A nanobody against a MarR family regulator

A glutamate on one of the target's helices lies in the middle of this binding site, its negative charge flanked by serines and further glutamates. The target is a MarR family winged helix-turn-helix transcriptional regulator from Raoultibacter, possibly just one domain of it, and the binder is a nanobody. All structures and binding outcomes here come from computation, and none has been measured.

Target sequence: MHEAMKACLDIKKETDTLLRSEYGQLTARQYLILAAISEHGESASLTEVARDNRLSTQAARTFVNRLEERGYLTVVGSQTGDKRKIVIRLTEAGEGIVSACPESHLDIDHKLVREQLNAVMANADRFFEAWACSSR

Starting nanobody: EVQLVESGGGVVQPGGSLRLSCVASRISLSTNRMAWYRQTPGNQRDWLATIRSSGRTFYADSVKGRFTVSRDNAKNTVYLQMNSLRPEDTALYYCRDFYNGYWGQGTLVTVSS

A model of the two together, with the target as the first chain:
């Protein structure tokens, strides 16, 4: 458990360092939110963003609002008359972030890497739950 | 074996135009996010333009208004139309398939008088 947690935190730290060196002061969470949106067709719903990133809808909205303020995405009504359906699209700046190649030798399947990171985080959550139950 | 092959590079004078092509074998590009990049010696590859499966396009500031990305699904080909070329556009140009992560081998563009 402790080593799995450390590995997850080390991966996050290295990702944050890489993103900072390439795209300004983006955190790993901020990058992953943009990347998840980029994998949808024309746009993503707030619910999809929350699910893809394992966030509550409220937390996802906070991240989306901040990224909109920074110019990486726009929040648009998905349907006339239904303001509860939030539609999110990348700007050209956001597309540039998710399309960038940080190093010429980083020929990595980003979809596979994201799937592995999500699996690691899910396993860490399961270990924390089991540990909390056993500590009684 | 999946291949992306760029072509259409060459030598052109400043202010000139070129159209690059990226043809895929063994995969369909019609559903893929595709992009163009360029690279100069000793530097990282720079993103230039993206076309999504929907046809929506995106451009880096350095090429917006001069370059146009397009797609012909019947020919399984993505294009980069480059106009008003400048000496600083001299580079090796690559296409990339984001769905599978493949790169082409590149086509050289030289802009010089």
């Amino acid at each position: 458990m402790h080593e799995a947690m450390k590995a997850c935190l080390d991966i996050k730290k290295e990702t944050d360092t890489l993103l900072r060196s390439e795209y300004g002061q983006l955190t790993a969470r901020q990058y992953l939110i943009l990347a998840a949106i980029s994998e949808h067709g024309e746009s993503a719903s707030l619910t999809e963003v929350a699910r893809d990133n394992r966030l509550s809808t409220q937390a996802a909205r906070t991240f989306v609002n901040r990224l909109e303020e920074r110019g990486y995405l726009t929040v648009v009504g998905s349907q006339t008359g239904d303001k509860r359906k939030i539609v999110i699209r990348l700007t050209e700046a956001g597309e540039g972030i998710v399309s960038a190649c940080p190093e010429s030798h980083l020929d990595i399947d980003h979809k596979l890497v994201r799937e592995q990171l999500n699996a690691v985080m899910a396993n860490a959550d399961r270990f924390f739950e089991a540990w909390a139950c056993s500590s009684r | 074996e999946v291949q992306l092959v760029e072509s259409g590079g060459g030598v052109v004078q400043p202010g000139g135009s070129l159209r690059l092509s990226c043809v895929a074998s063994r995969i369909s590009l019609s559903t893929n996010r595709m992009a163009w990049y360029r690279q100069t010696p000793g530097n990282q590859r720079d993103w230039l333009a993206t076309i999504r499966s929907s046809g929506r396009t995106f451009y880096a500031d350095s090429v917006k208004g001069r370059f146009t990305v397009s797609r012909d699904n019947a020919k399984n080909t993505v294009y980069l139309q480059m106009n008003s070329l400048r000496p600083e556009d001299t580079a090796l140009y690559y296409c990339r398939d984001f769905y599978n992560g493949y790169w082409g081998q590149g086509t050289l563009v030289t802009v010089s008088s």

Numbering runs sequentially along each chain rather than by an antibody scheme. The central glutamate is target Glu95. At the start it forms salt bridges with binder Arg33 (CDR1) and Arg52 (CDR2) and a hydrogen bond with binder Thr50 (CDR2). Every substitution below is in the nanobody, and each design is built on the running best and compared with it.

Design 1. F58H/F98M replaces two phenylalanines: Phe58 in CDR2, which rests against target Thr91, Glu92 and Glu95, and Phe98 in CDR3, which covers target Ser99. Predicted binding is stronger, and this becomes the running best. His58 stays against both glutamates but leaves Thr91, while Met98 still covers Ser99. A polar ring may suit the acidic surface, or flexible methionine may fit the serine better; their effects cannot be separated.

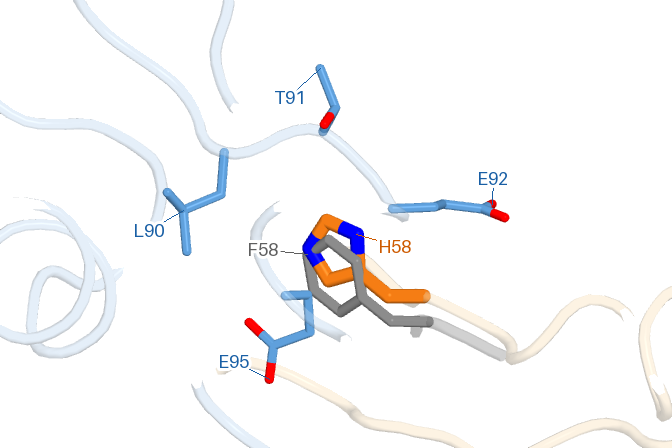
F58H beside target Leu90, Thr91, Glu92 and Glu95, with the old side chain gray, the new one orange and the target's residues blue. Throughout, dashed lines are the polar contacts of just the one model drawn; the discussion ignores those that don't recur across predictions.

Design 2. R33Q/S54K changes Arg33, which hydrogen-bonds to target Ser38 and pairs with Glu95, and CDR2 Ser54, which hydrogen-bonds to target Glu42. The pair is predicted to be severely damaging. No reliable binding arrangement emerges. Glutamine cannot form the salt bridge, and lysine may be too long for the serine's place, so either could be responsible.

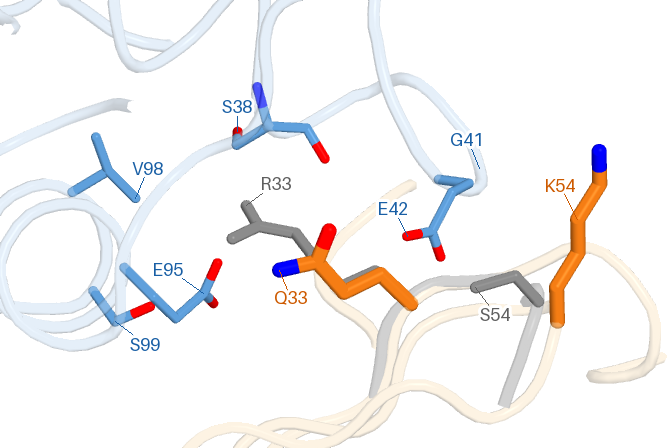
R33Q/S54K laid onto the earlier design's pose, near target Ser38, Glu42 and Glu95.

Design 3. In L29I/R52Y/S54A, CDR1 Leu29 has no lasting target contact, Arg52 bonds to Glu95 and to the backbone of Ser38, His40 and Gly41 on the target, and Ser54 bonds to target Glu42. The design comes out far behind in the prediction. Its placement is too uncertain to read contacts from. Lost polar bonds could matter, as could a β-branched isoleucine reshaping CDR1, but no single substitution can be blamed.

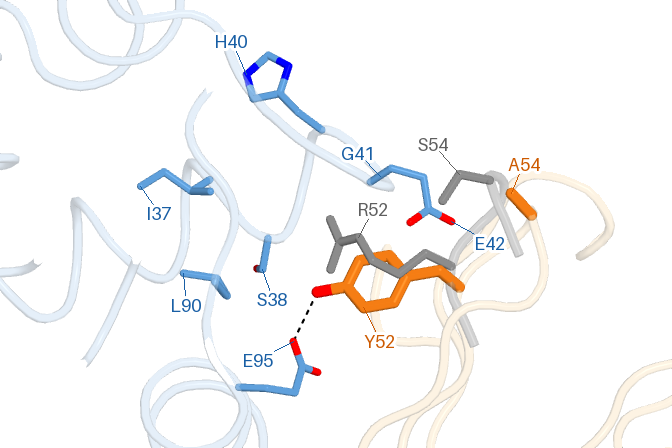
R52Y/S54A with target Ser38, His40, Gly41, Glu42 and Glu95.

Design 4. R52Y/H58L exchanges that same well-connected Arg52, along with His58, which lies against target Glu92 and Glu95. The combination is predicted to stabilize the complex and becomes the running best. Tyr52 leans on target Gly41 and Glu42 and hydrogen-bonds to Glu95, and Leu58 keeps the histidine's neighbours, although binder Arg56 loses a salt bridge to Glu42. Tyrosine plausibly offers a flat face to the target loop while still serving the carboxylate. It is evidently not enough on its own to explain design 3.

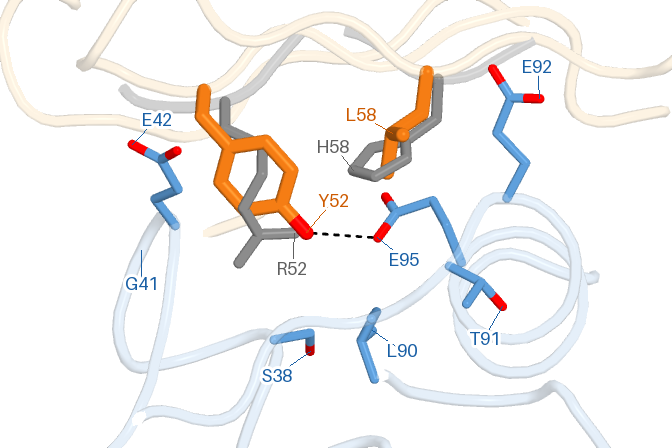
R52Y/H58L among target Gly41, Glu42, Glu92 and Glu95.

Design 5. R56Y/L58H returns histidine to the place beside target Glu92 and Glu95 and replaces CDR2 Arg56. That arginine lies along target Glu42 and Arg89, close to the latter's like charge, and hydrogen-bonds to the backbone of target Leu90. Predicted binding is weaker. Tyr56 touches only Glu42, while His58 adds contact with target Thr91. The backbone bond may be worth more than relief from charge repulsion, though the loss of Leu58 could also contribute.

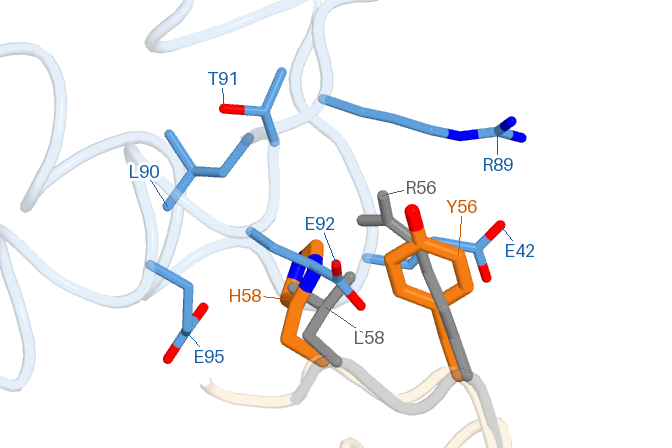
R56Y/L58H near target Glu42, Arg89, Leu90, Glu92 and Glu95.

Design 6. S54R/L58S enlarges the residue bonded to target Glu42 and shrinks the one covering target Glu92 and Glu95. This is predicted to destabilize the complex greatly. The model finds no dependable pose. Despite its complementary charge, arginine may crowd the Glu42 loop, and serine probably covers too little of the helix.

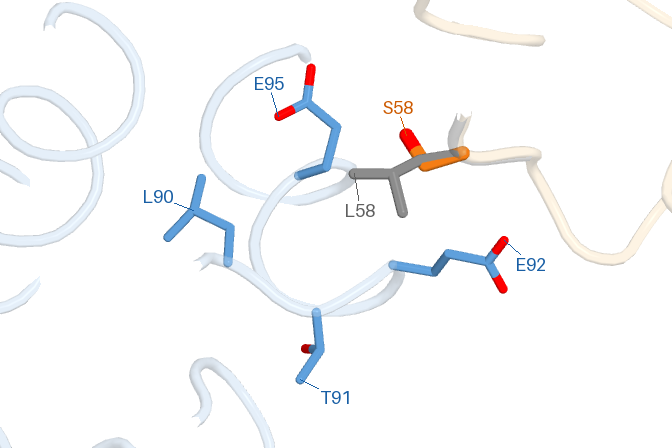
L58S laid onto the earlier design's pose, beside target Glu92 and Glu95.

Design 7. L58F/Y99T restores the original ring in place of the leucine on target Glu92 and Glu95, and replaces CDR3 Tyr99, which has no stable target contact. The pair is predicted to be tolerated, with little change, and the running best stands. Phe58 regains target Thr91, Thr99 remains uninvolved, and binder Tyr37 loses its packing against target Ser99. Position 58 seems to accept either an aliphatic or an aromatic surface.

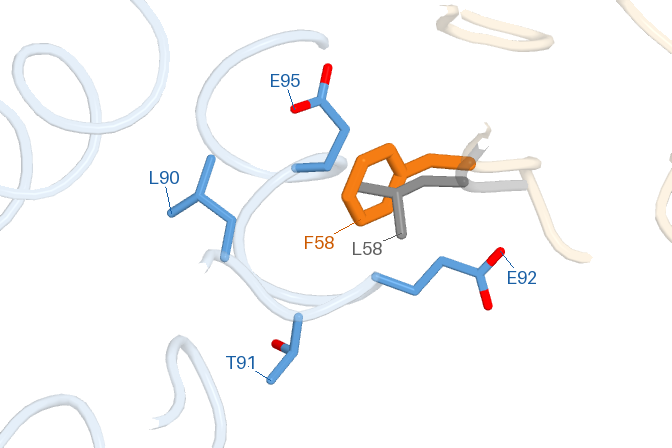
L58F against target Thr91, Glu92 and Glu95.

Design 8. S54L/R96K/G101A removes the Ser54 hydrogen bond to target Glu42 and alters two CDR3 residues with no persistent target contact. Predicted binding is much weaker. The nanobody has no well-defined position on the target. As in designs 2 and 6, position 54 has grown, which suggests limited room there, but the CDR3 substitutions could also disturb their own loop.

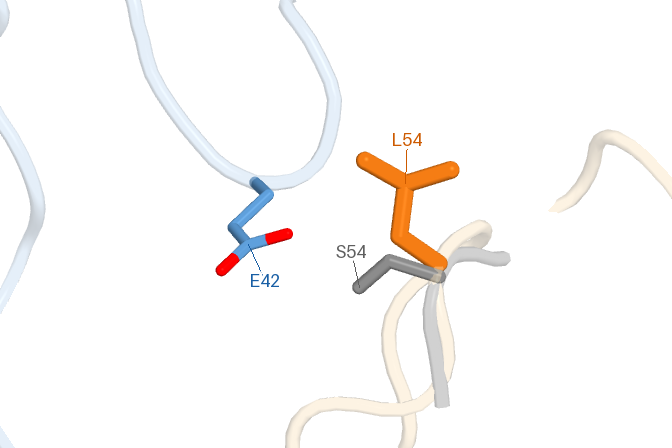
S54L laid onto the earlier design's pose, next to target Glu42.

Design 9. Y52A/R56G/Y99W changes Tyr52, which meets target Gly41, Glu42 and Glu95; Arg56, which meets target Glu42, Arg89 and Leu90; and the non-contacting Tyr99. In the prediction it falls far behind. No trustworthy complex forms. The likeliest reason is that alanine and glycine strip CDR2 of much of its contact surface and its bonds to Glu95 and Leu90.

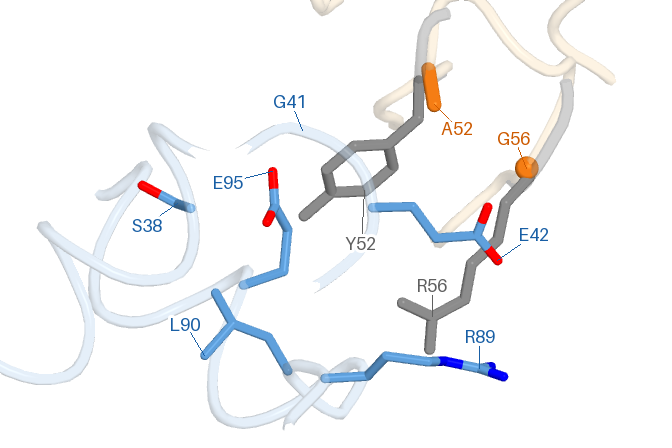
Y52A/R56G laid onto the earlier design's pose, facing target Gly41, Glu42, Arg89, Leu90 and Glu95.

Design 10. T57S/L58H/R96K involves CDR2 Thr57, which only grazes target Glu92, Leu58 on target Glu92 and Glu95, and Arg96, which has no steady partner on the target. These substitutions are predicted to be very damaging. The pose becomes unreliable, and the contacts do not explain why, since His58 sat at the interface in designs 1 and 5. R96K is shared with design 8, which is suggestive but not decisive.

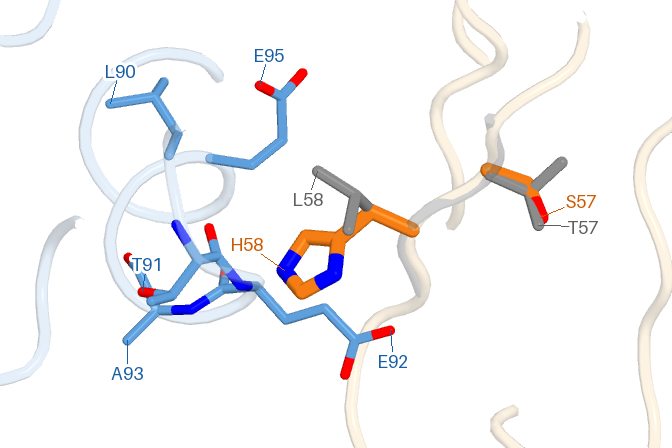
T57S/L58H laid onto the earlier design's pose, near target Thr91, Glu92 and Glu95.

Design 11. T50D/Y59D puts aspartates at two CDR2 positions: Thr50, which hydrogen-bonds to target Glu95, and Tyr59, whose backbone bonds to target Glu92. The complex is predicted to be strongly destabilized. The model cannot settle on a placement. Repulsion is the natural inference, especially at position 50, where a carboxylate replaces a hydroxyl facing Glu95.

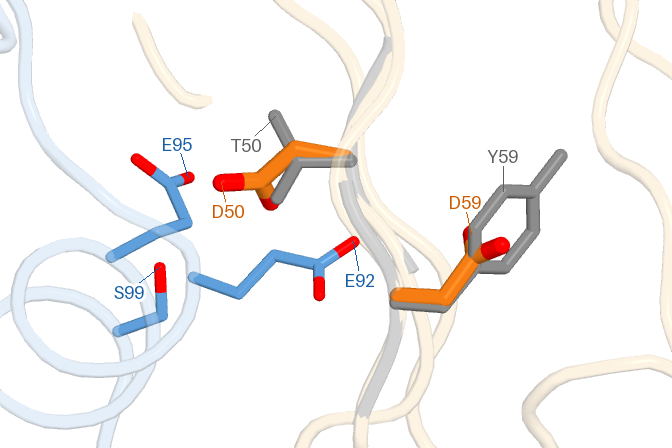
T50D/Y59D laid onto the earlier design's pose, opposite target Glu92, Glu95 and Ser99.

Design 12. S54G/R56G removes the serine bonded to target Glu42 and the arginine that reaches target Arg89 and Leu90. Predicted binding is far weaker. No convincing pose remains. As in design 9, the arginine's contacts are forfeited, and two nearby glycines may also leave CDR2 too flexible.

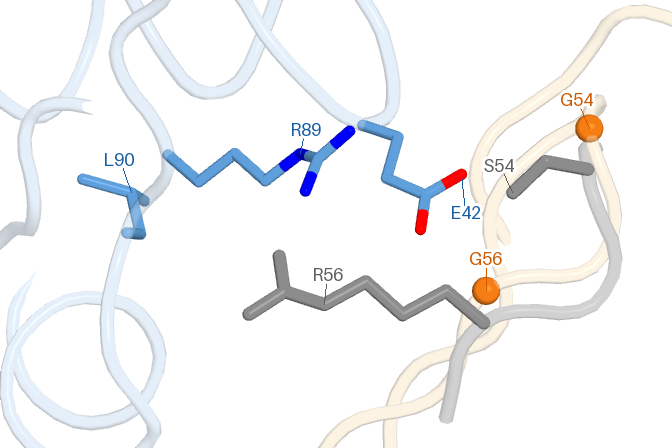
S54G/R56G with target Glu42, Arg89 and Leu90.

Design 13. R33P/S54L replaces Arg33, which here bonds to target Ser38, Ser99 and Glu95, and Ser54 at target Glu42. This design ends well behind in the prediction. Its binding arrangement is unresolved. Proline offers neither charge nor hydrogen-bond donors and restricts the backbone, but the bulky Leu54 again prevents a clean assignment.

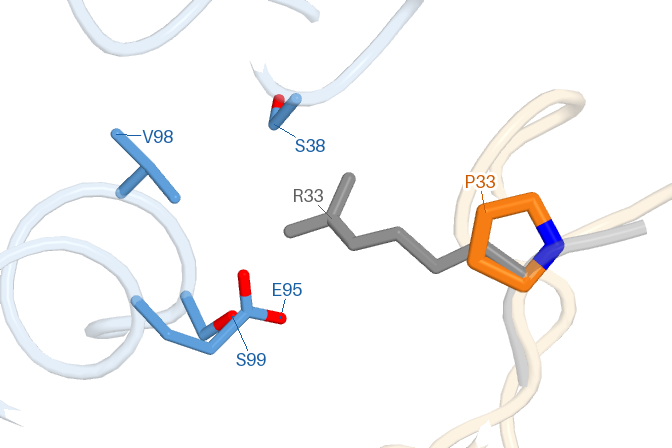
R33P laid onto the earlier design's pose, near target Ser38, Glu95 and Ser99.

Design 14. R56E/L58K reverses the charge of Arg56, which lies by target Glu42, Arg89 and Leu90, and adds a charge where Leu58 covers target Glu92 and Glu95. The result is predicted to be highly damaging. No credible pose appears, although each new residue has an opposite charge nearby. Glu56 may be repelled by Glu42 and cannot donate the bond to Leu90, while lysine may cover the helix poorly.

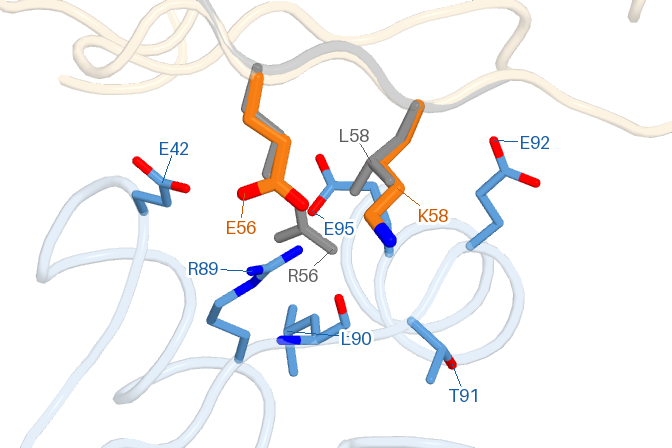
R56E/L58K laid onto the earlier design's pose, near target Glu42, Arg89, Glu92 and Glu95.

Design 15. S28T/S54A/Y99N changes Ser54, the hydrogen-bond partner of target Glu42, together with CDR1 Ser28 and CDR3 Tyr99, neither in steady contact with the target. The set is predicted to be advantageous and becomes the running best. Ala54 nestles against Glu42, while Thr28 and Asn99 stay out of contact. Binder Tyr52 gains target Ser38, and binder Asp61 comes close to the like charge of target Glu92. The serine's bond is thus dispensable here; a snugger CDR2 may explain the gain, though no substitution is isolated. With Tyr52 and Ala54 both accommodated, suspicion in design 3 shifts to L29I or that design's different background.

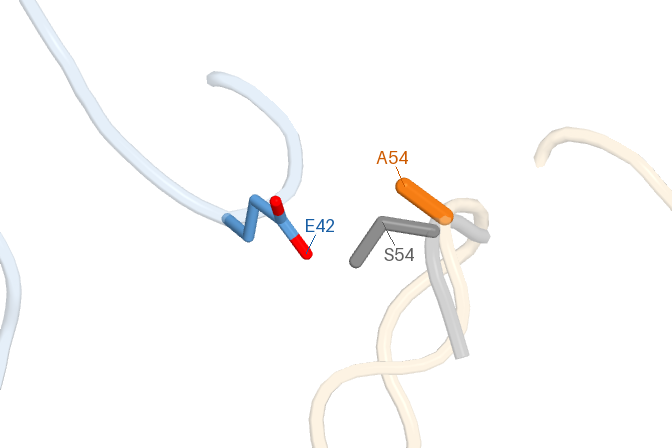
S54A next to target Glu42.

Design 16. A54G/T57R removes the methyl group touching target Glu42 and replaces Thr57, which now has no lasting target contact. Predicted binding is essentially unchanged, so the running best stays. Gly54 bonds to Glu42 through its backbone, Arg57 just brushes target Glu92, and binder Tyr52 loses target Ser38. These small exchanges may cancel. Glycine is acceptable at position 54 here, pointing toward R56G as the problem in design 12.

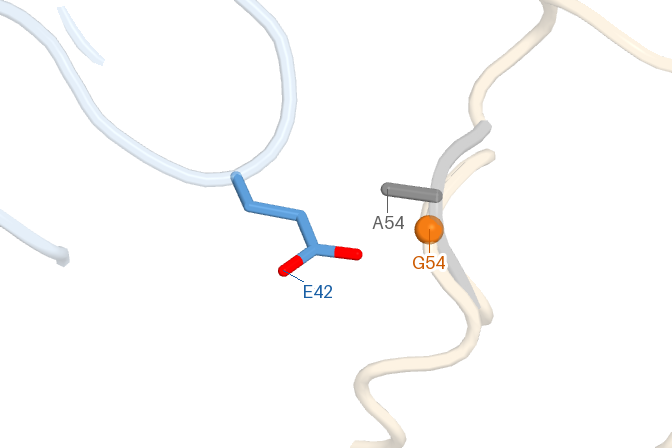
A54G next to target Glu42.

Design 17. R56D/G101K replaces Arg56, with its contacts to target Glu42, Arg89 and Leu90, and the non-contacting Gly101. The design comes out behind in the prediction. Asp56 forms a salt bridge with target Arg89, and Lys101 rests on target Glu39 and bonds to its backbone, but the pose shifts. Binder Arg33 trades its bonds to the target's Ser38 and Ser99 side chains for backbone bonds to Ser38, His40 and Gly41, and binder Tyr37 loses its bond to Ser99. The new contacts apparently fail to repay those given up.

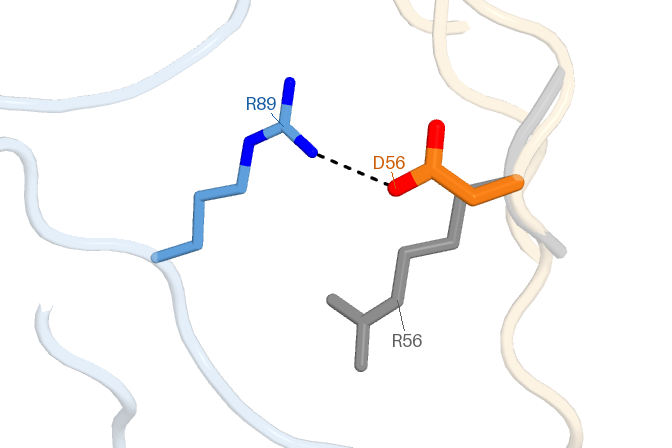
R56D beside target Arg89, with the old binder laid onto the new pose.

The overall best is design 15, which carries S28T/R52Y/S54A/F58L/F98M/Y99N relative to the start. Its predicted binding is much stronger than the starting nanobody's, and its modelled interface is moderately confident.

Final nanobody: EVQLVESGGGVVQPGGSLRLSCVASRITLSTNRMAWYRQTPGNQRDWLATIYSAGRTLYADSVKGRFTVSRDNAKNTVYLQMNSLRPEDTALYYCRDMNNGYWGQGTLVTVSS

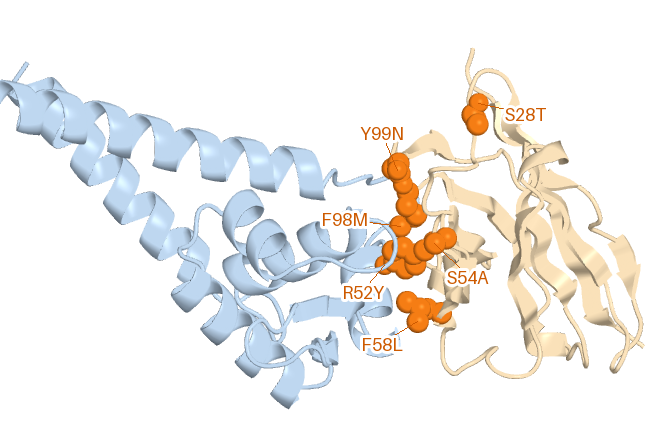
The whole final complex, with the target pale blue, the binder pale orange and side chains that differ from the start shown as orange spheres.

The predictions favor a binder that surrounds target Glu95 with hydrogen-bond donors: a positive Arg33, a neutral Thr50 and an aromatic Tyr52, which also covers the target's Gly41–Glu42 loop. Binder position 54 appears to need a small side chain beside Glu42. Arginine is favored at position 56, where it reaches the target's Leu90 backbone despite the neighbouring Arg89. Position 58 suits leucine or a ring over target Glu92 and Glu95. Binder Tyr37, Trp47 and Met98 gather around target Ser99, while binder Lys64 and Arg96 pair with target Glu92 and Asp107 in the final model.

The predictions disfavor bulk at binder position 54, acids facing the target's glutamates, loss of Arg33 or Arg56, and serine or lysine at position 58. Each of these was tried alongside other substitutions, so each remains an inference. Across this site, fit and preserved hydrogen bonds appear to be better guides than pairing opposite charges alone.